The target is a bacterial cupin, a protein built around a small barrel of β-strands. The site is a patch of strands and adjoining loops, approached here by a 65-residue helical minibinder.

Target sequence: MKIKNFWFQEDMVPVQLDPMMSRKVLAHSEHMMSVELTMKKGGVAKLHQHVHEQMTYIVEGVFEFEVNGIKKVVKAGDALYMEPNVIHGMRCIESGKLVDIFTPRRDDLL

Starting binder: VDEEVSEELLEELLELFSYYGDDAVYYYDTILDMYEKDLLTSEEFLELAYAYLEFFAKGGKSFVH

Folding the sequences together gives this model.
């Protein structure tokens, strides 16, 4: 069994989810996954929940996240933690990009 | 040049989004709130509204969970 250590962006396939939002699965193992989300101003990620723990790092732009009913504005360099099954969502105030890290792996995104 | 969106057009847009269901209305409510808070210009708001309507009209109801 071969372990893959190097993951290059030219080998990653972005998926357009709606007119303002695209997703790109980055590196992953059996147990964890990183995903890049790119959003244009006015983009929306509807409130949802999942069993996976999630950390989010804001690479660029400005977003309003809602986590467990609490709304906060986050910008480049900020981070978020979402516990299992917490209801969360966001909207894009200034076009940008963020990275989500999940454990366990989000097999539904593969 | 920023021209205000009329209340009549806002109501018409709501009716259009409502045709595609509660999920579509969620998107409209979100961008409307941004417009009302001056986070979007009228032009940006309308571009977003029509882009989302086209998406829903083409069957874009699926959500990634």
């Amino acid at each position: 069994m071969k372990i893959k250590n190097f993951w290059f962006q030219e080998d990653m396939v972005p998926v357009q989810l709606d007119p303002m939002m695209s997703r790109k699965v980055l590196a992953h193992s059996e147990h964890m996954m990183s995903v890049e989300l790119t959003m244009k101003k006015g983009g929306v990620a509807k409130l949802h929940q999942h069993v996976h723990e999630q950390m989010t790092y804001i690479v660029e732009g400005v977003f309003e996240f809602e986590v467990n009913g609490i709304k906060k504005v986050v910008k480049a360099g900020d981070a978020l933690y979402m516990e299992p099954n917490v209801i969360h969502g966001m909207r894009c105030i200034e076009s940008g990009k963020l990275v989500d890290i999940f454990t366990p792996r989000r097999d539904d995104l593969l | 040049v920023d021209e205000e969106v009329s209340e009549e057009l806002l109501e018409e847009l709501l009716e259009l989004f409502s045709y595609y269901g509660d999920d579509a209305v969620y998107y409209y409510d979100t961008i409307l709130d941004m417009y009302e808070k001056d986070l979007l210009t009228s032009e940006e708001f309308l571009e977003l509204a029509y882009a989302y309507l086209e998406f829903f009209a083409k069957g874009g109801k699926s959500f990634v969970h």

Every structure and every verdict on binding below comes from computation, not experiment. At the start, the binder's second helix lies against the target's Val44, Lys46 and Arg91, and its third against Leu17 to Met20, Lys41 and Gly42. Each round mutates the working design, the best binder so far. Mutated residues always belong to the binder, and their contact partners to the target.

Round 1 is L48H+Y52M+F55L. Leu48 rests on the target's Met20 and Gly42, Tyr52 covers Pro19 and Met20 and hydrogen-bonds to the backbone of Gly42 and Val44, and Phe55 spans Leu17 to Pro19. Does this sacrifice binding strength? Yes, the predicted loss is large. His48 adds a hydrogen bond to the Lys41 backbone, but Met52 loses both of tyrosine's, and Leu55 reaches only Asp18. Removing two aromatic rings probably leaves this surface poorly covered.

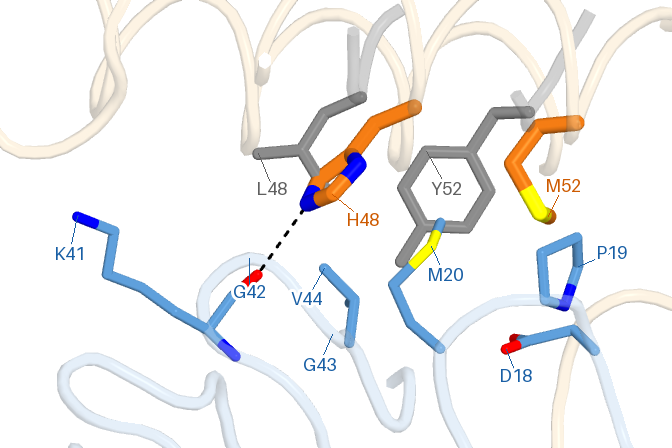
Y52M and L48H near the target's Pro19, Met20, Lys41 and Gly42, with old side chains gray, new ones orange and target residues blue. These views use one predicted model apiece and draw its polar contacts as dashes; only those that persist from model to model count as bonds in the text.

Round 2, F63V+V64E+H65V, alters the binder's tail, where Phe63 grazes the target's Lys46, Val64 has no steady partner, and His65 brushes His48, Arg106 and Asp108. Is binding tightened or loosened? Tightened, by the prediction, and this becomes the working design. Val63 now meets Leu17, Glu64 lies against His48, and Val65 settles among Met21, Leu37 and Ala45. Compact nonpolar side chains seem to anchor a loose tail, though the three mutations share the credit.

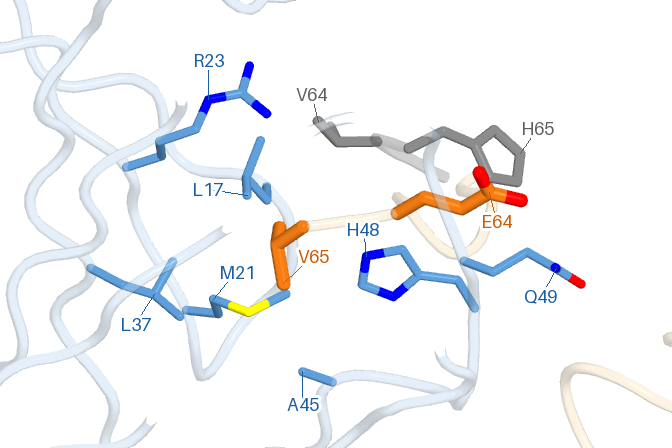
H65V and V64E near the target's Met21, Leu37, Ala45 and His48, with the old binder overlaid on the new pose.

Round 3 brings A51E+E64V+V65R. Ala51 touches the target's Pro19, Glu64 its His48, and Val65 the nonpolar cluster around Leu37. Does the variant bind less or more avidly than the working design? Less avidly, in the model. Glu51 shifts to Met20, Val64 stays with His48, and Arg65 reaches Met90 and forms a salt bridge with Asp100. Placing charges in nonpolar surroundings may cost more than that bridge repays.

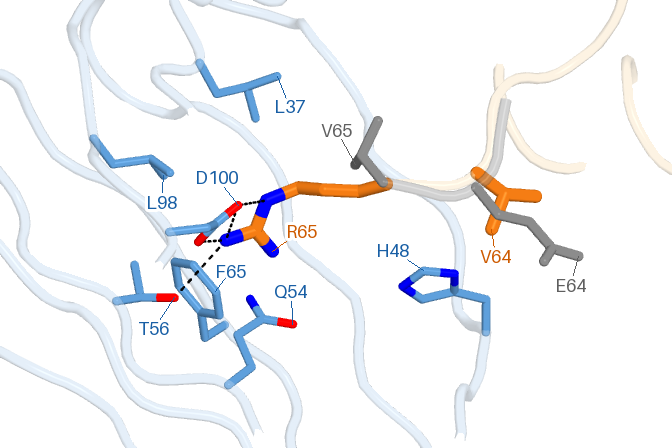
V65R and E64V near the target's Leu37, His48 and Asp100.

In round 4, D23G+L39F+L48V replaces Asp23, salt-bridged to the target's Lys46, Leu39, whose backbone bonds to Lys41, and Leu48, against Met20 and Gly42. Does this variant bind more tightly? No, predicted binding is essentially unchanged, so the working design stays. The salt bridge goes, Phe39 keeps the backbone bond and adds Ile93, and Val48 retains leucine's partners. Either the bridge is worth little or the new packing offsets its loss.

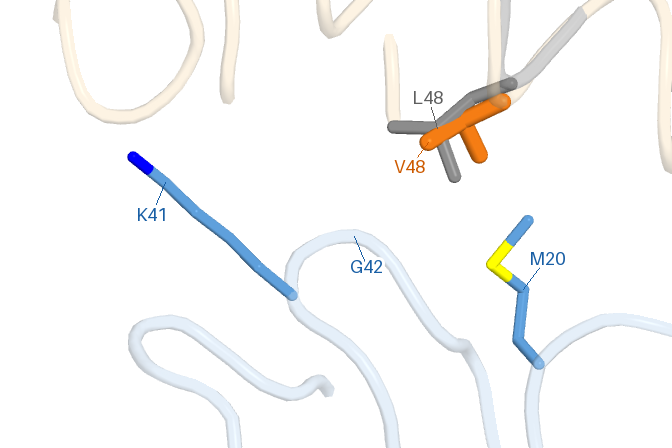
L48V near the target's Met20, Lys41 and Gly42.

Round 5 is T30S+M34G+Y52D. Thr30 contacts the target's Val44 and Arg91, Met34 its Gly42 and Arg91, and Tyr52 bridges Pro19 and Met20 to the Gly42–Val44 strand. Can this out-bind the working design? No, it is predicted to fall far short. Ser30 keeps only Val44, while Gly34 and Asp52 hardly reach the target. Shrinking all three likely hollows out the middle of the interface.

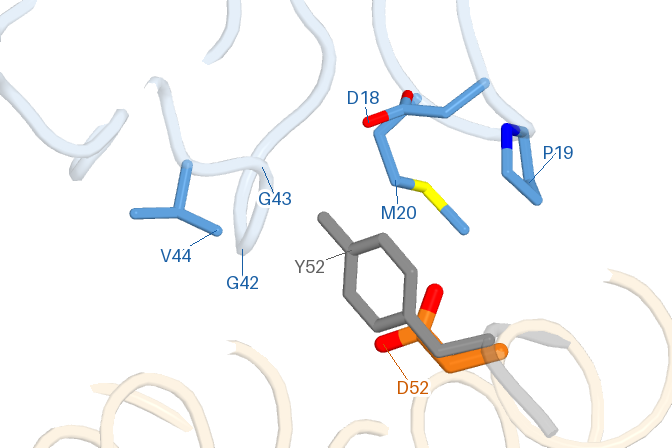
Y52D near the target's Pro19, Met20, Gly42 and Val44.

Round 6, L48V+Y52F+E64M, concerns Leu48 on the target's Met20 and Gly42, Tyr52 with its two hydrogen bonds, and Glu64 beside His48. Is binding strength sacrificed? No, computed strength is preserved, and the working design stands. Val48 and Met64 keep the old partners, and Phe52 covers Asp18 to Met20 without either hydrogen bond. The ring at 52 appears to matter more than its hydroxyl.

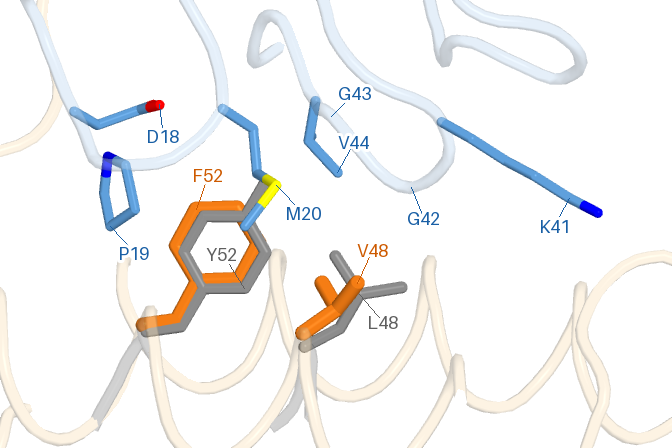
Y52F and L48V near the target's Asp18, Pro19, Met20 and Gly42.

Round 7 is L40D+L48E+F55W. Leu40 leans on the target's Lys41, Leu48 on Met20 and Gly42, and Phe55 on Leu17 to Pro19. Is binding tightened or loosened? Greatly loosened, the model suggests. Yet Asp40 gains a salt bridge to Lys41, and Glu48 and Trp55 keep their predecessors' partners, so the contacts do not explain the loss. One possibility is the cost of stripping water from a carboxylate at 48.

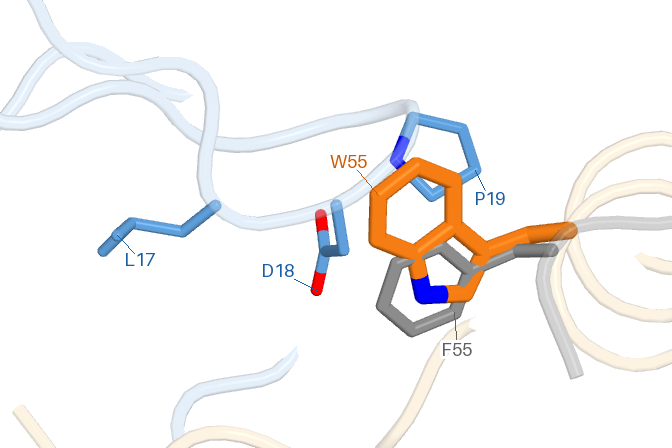
F55W near the target's Leu17, Asp18 and Pro19.

Round 8 tries D23Q+E44Q+F55Y. Asp23 and Glu44 form salt bridges with the target's Lys46 and Lys41, and Phe55 lies along Leu17 to Pro19. Is the result a less or more avid binder? Less avid, as predicted. Gln23 loses contact and Gln44 only skims Lys41. Tyr55 hydrogen-bonds to the Leu17 backbone, and the binder's Val63 gains contacts, but losing both salt bridges together may outweigh these gains.

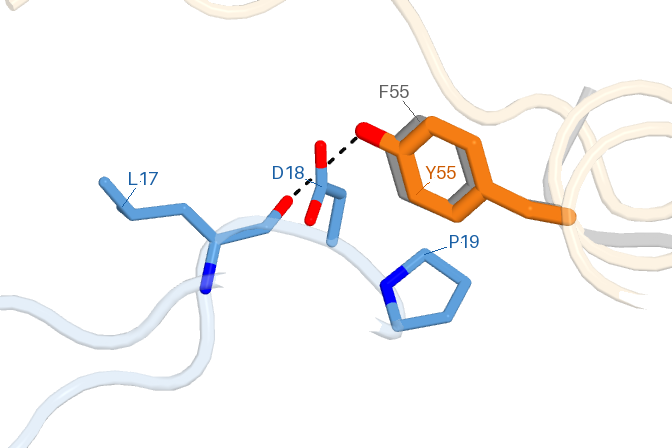
F55Y near the target's Leu17, Asp18 and Pro19.

In round 9, L39Q+L48Q+Y52W replaces Leu39, backbone-bonded to the target's Lys41, and Leu48 and Tyr52, which both meet Met20 and Gly42. Does this variant bind more tightly? No, modelled binding is much weaker. Gln39 loses its bond, Gln48 gives up Gly42 for a hydrogen bond to the Lys41 backbone, and Trp52 covers Asp18 to Met20 without hydrogen bonds. Since phenylalanine also lacks those bonds, tryptophan's bulk or the polar glutamines are likelier causes.

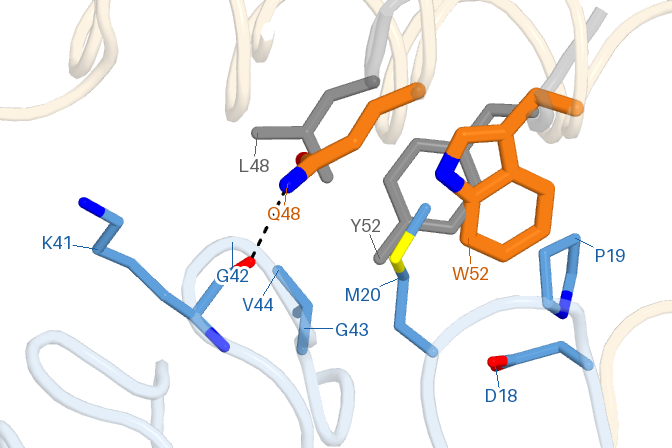
Y52W and L48Q near the target's Pro19, Met20, Lys41 and Gly42.

Round 10 is T30H+A51S+F55G. Thr30 sits against the target's Val44 and Arg91, while Ala51 and Phe55 share Pro19. Can this out-bind the working design? No, it falls far short in the prediction. His30 keeps both partners, but Ser51 and Gly55 scarcely meet Pro19. Uncovering that proline is a plausible cause, and glycine may also weaken the helix.

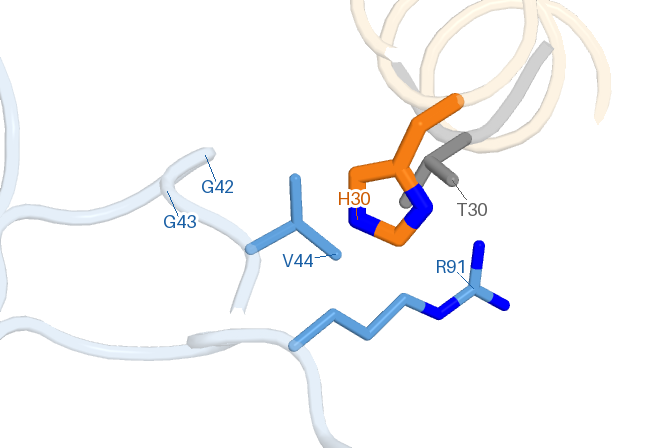
T30H near the target's Val44 and Arg91.

Round 11, Y27R+E44Q+Y52N, changes Tyr27 on the target's Val44, Glu44 paired with Lys41, and Tyr52 over Pro19 and Met20. Does it sacrifice binding strength? Yes, heavily, by computation. Arg27 finds a salt bridge with Asp18, but Gln44 loses the one with Lys41, and Asn52 keeps only Met20. A new charge pair apparently cannot make up for these losses.

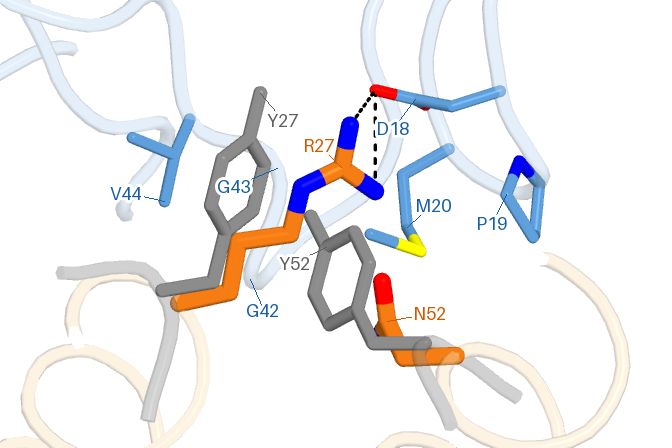
Y52N and Y27R near the target's Asp18, Met20 and Val44.

Round 12 is S6D+V63F+V65R. Ser6 has no lasting contact, Val63 touches the target's Leu17, and Val65 nestles among Met21, Leu37 and Ala45. Is binding tightened or loosened? Loosened, going by the model. Asp6 finds no partner and Phe63 keeps Leu17, but Arg65 leaves the cluster, bonding to His48 through the backbone and pairing with Asp108 close to the like-charged Arg106. Arginine seems a poor substitute for valine in either pose seen.

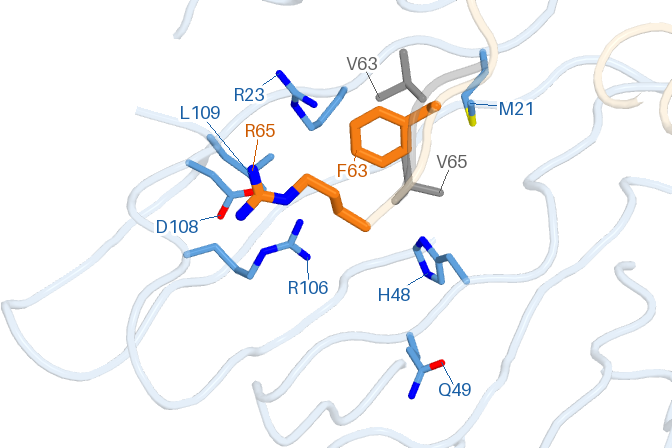
V65R and V63F near the target's His48, Arg106 and Asp108, with the old binder overlaid on the new pose.

Round 13 brings Y26D+M34W+V63Y. Tyr26 lies over the target's Val44 and Lys46, Met34 against Gly42 and Arg91, and Val63 against Leu17. Does the variant bind less or more avidly? Far less avidly, the prediction says. No reliable binding pose emerges, so new contacts cannot be read. Losing a ring at 26 while adding bulk at 34 and 63 may spoil the fit.

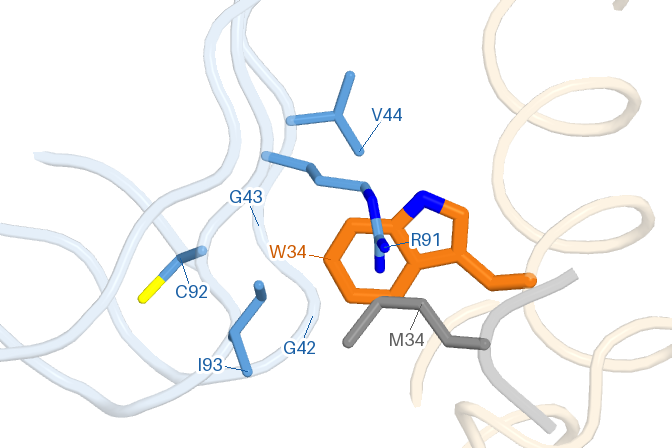
M34W near the target's Gly42 and Arg91.

Round 14, E44I+L48M+Y52P, falls within the third helix, where Glu44 pairs with the target's Lys41, and Leu48 and Tyr52 flank Met20. Does this variant bind more tightly? No, binding is expected to be far weaker. The model cannot place it with confidence. Proline both removes the aromatic ring and lacks the backbone NH a helix needs, making it the leading suspect.

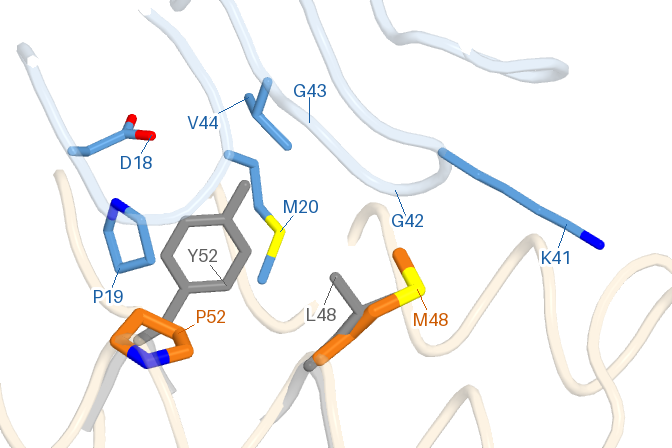
Y52P and L48M near the target's Pro19, Met20 and Gly42, with the variant overlaid on the earlier design's pose.

Round 15 is Y27N+F55Y+K58N. Tyr27 touches the target's Val44, Phe55 covers Leu17 to Pro19, and Lys58 has no steady partner. Can this out-bind the working design? Yes, it is predicted to, and it becomes the new working design. Asn27 keeps Val44, Asn58 stays free, and Tyr55 hydrogen-bonds to the Leu17 backbone while covering Asp18 and Pro19. The binder's Val63 gains Asp18 and Met21, though its Val65 loses Met21. Unlike in round 8, both lysine salt bridges survive, which may let the tyrosine pay off, but its contribution is not isolated.

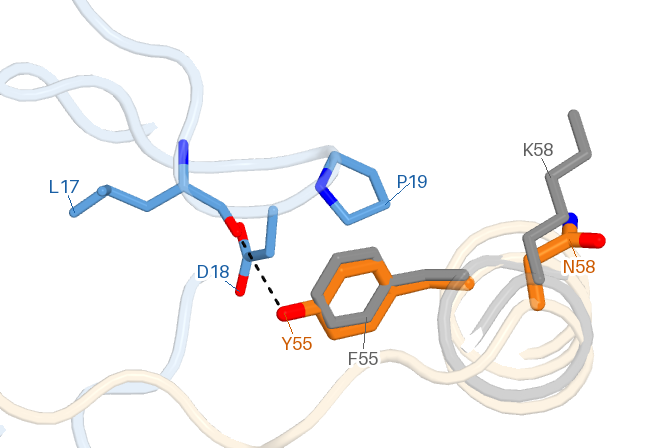
F55Y and K58N, with the target's Leu17, Asp18 and Pro19.

Round 16 is D23E+V63Y+E64A. Asp23 pairs with the target's Lys46, Val63 contacts Leu17, Asp18 and Met21 and bonds backbone to backbone with Lys46, and Glu64 lies against His48. Is binding strength sacrificed? Yes, the computed drop is large. Glu23 keeps the bridge, Ala64 touches Lys46 and His48, and Tyr63 loses only Asp18, while the binder's Tyr26 loses a hydrogen bond to the Leu47 backbone. These modest changes hardly explain the drop, though a ring may be too bulky at 63.

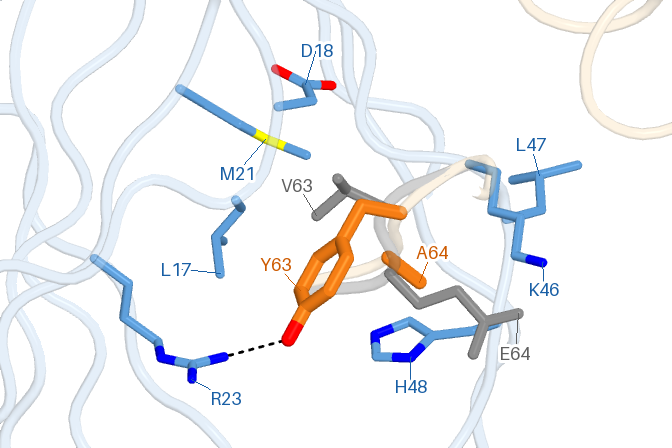
V63Y and E64A near the target's Leu17, Met21, Lys46 and His48.

Round 17 tries E4P+T41E+V65T. Glu4 and Thr41 make no steady contact, and Val65 now rests on the target's Leu37. Is binding tightened or loosened? Neither, as far as the model can tell, and the working design is kept. Pro4 and Glu41 remain without partners, while Thr65 keeps Leu37 and adds a backbone hydrogen bond with Arg106. Threonine's valine-like shape probably preserves the fit.

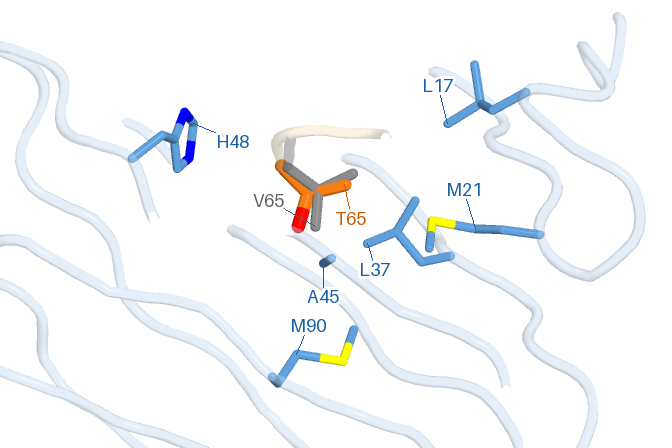
V65T near the target's Leu37, Ala45 and His48.

The best design overall comes from round 15 and carries Y27N+F55Y+K58N+F63V+V64E+H65V. It is predicted to bind far better than the start, with a confidently modelled interface.

Final binder: VDEEVSEELLEELLELFSYYGDDAVYNYDTILDMYEKDLLTSEEFLELAYAYLEYFANGGKSVEV

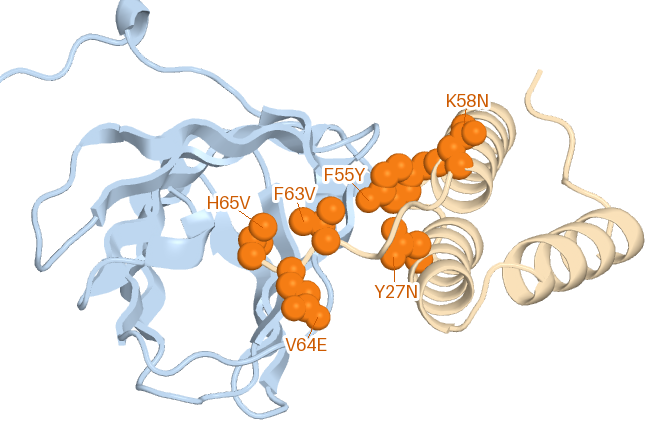
The final complex, with the target pale blue, the binder pale orange and side chains that differ from the start as orange spheres.

The predictions favor a binder that covers the target's Leu17 to Met20 and Gly42 to Val44 with close-fitting side chains. Binder position 52 suits tyrosine or phenylalanine, position 55 a similar ring, with tyrosine able to bond to the Leu17 backbone, and position 48 leucine or valine. The binder's Tyr26, Thr30 and Met34 continue the cover across the target's Lys46, Val44 and Arg91, and every variant altering them fares much worse.

In the tail, the models favor valine at 63, against the target's Leu17 and Met21, and valine or threonine at 65, against Leu37. Position 64 accepts glutamate or methionine. At the rim, the binder's Asp23, Asp33 and Glu44 complement the target's Lys46, Arg91 and Lys41, though Asp23 seems the dispensable partner in round 4.

The predictions disfavor polar or charged residues at 48, non-aromatic residues or tryptophan at 52, glycine at 34 or 55, rings at 63 and arginine at 65. Each appears only alongside other mutations, so these warnings are inferences. Across the rounds, a new salt bridge is never predicted to make up for disturbed nonpolar packing.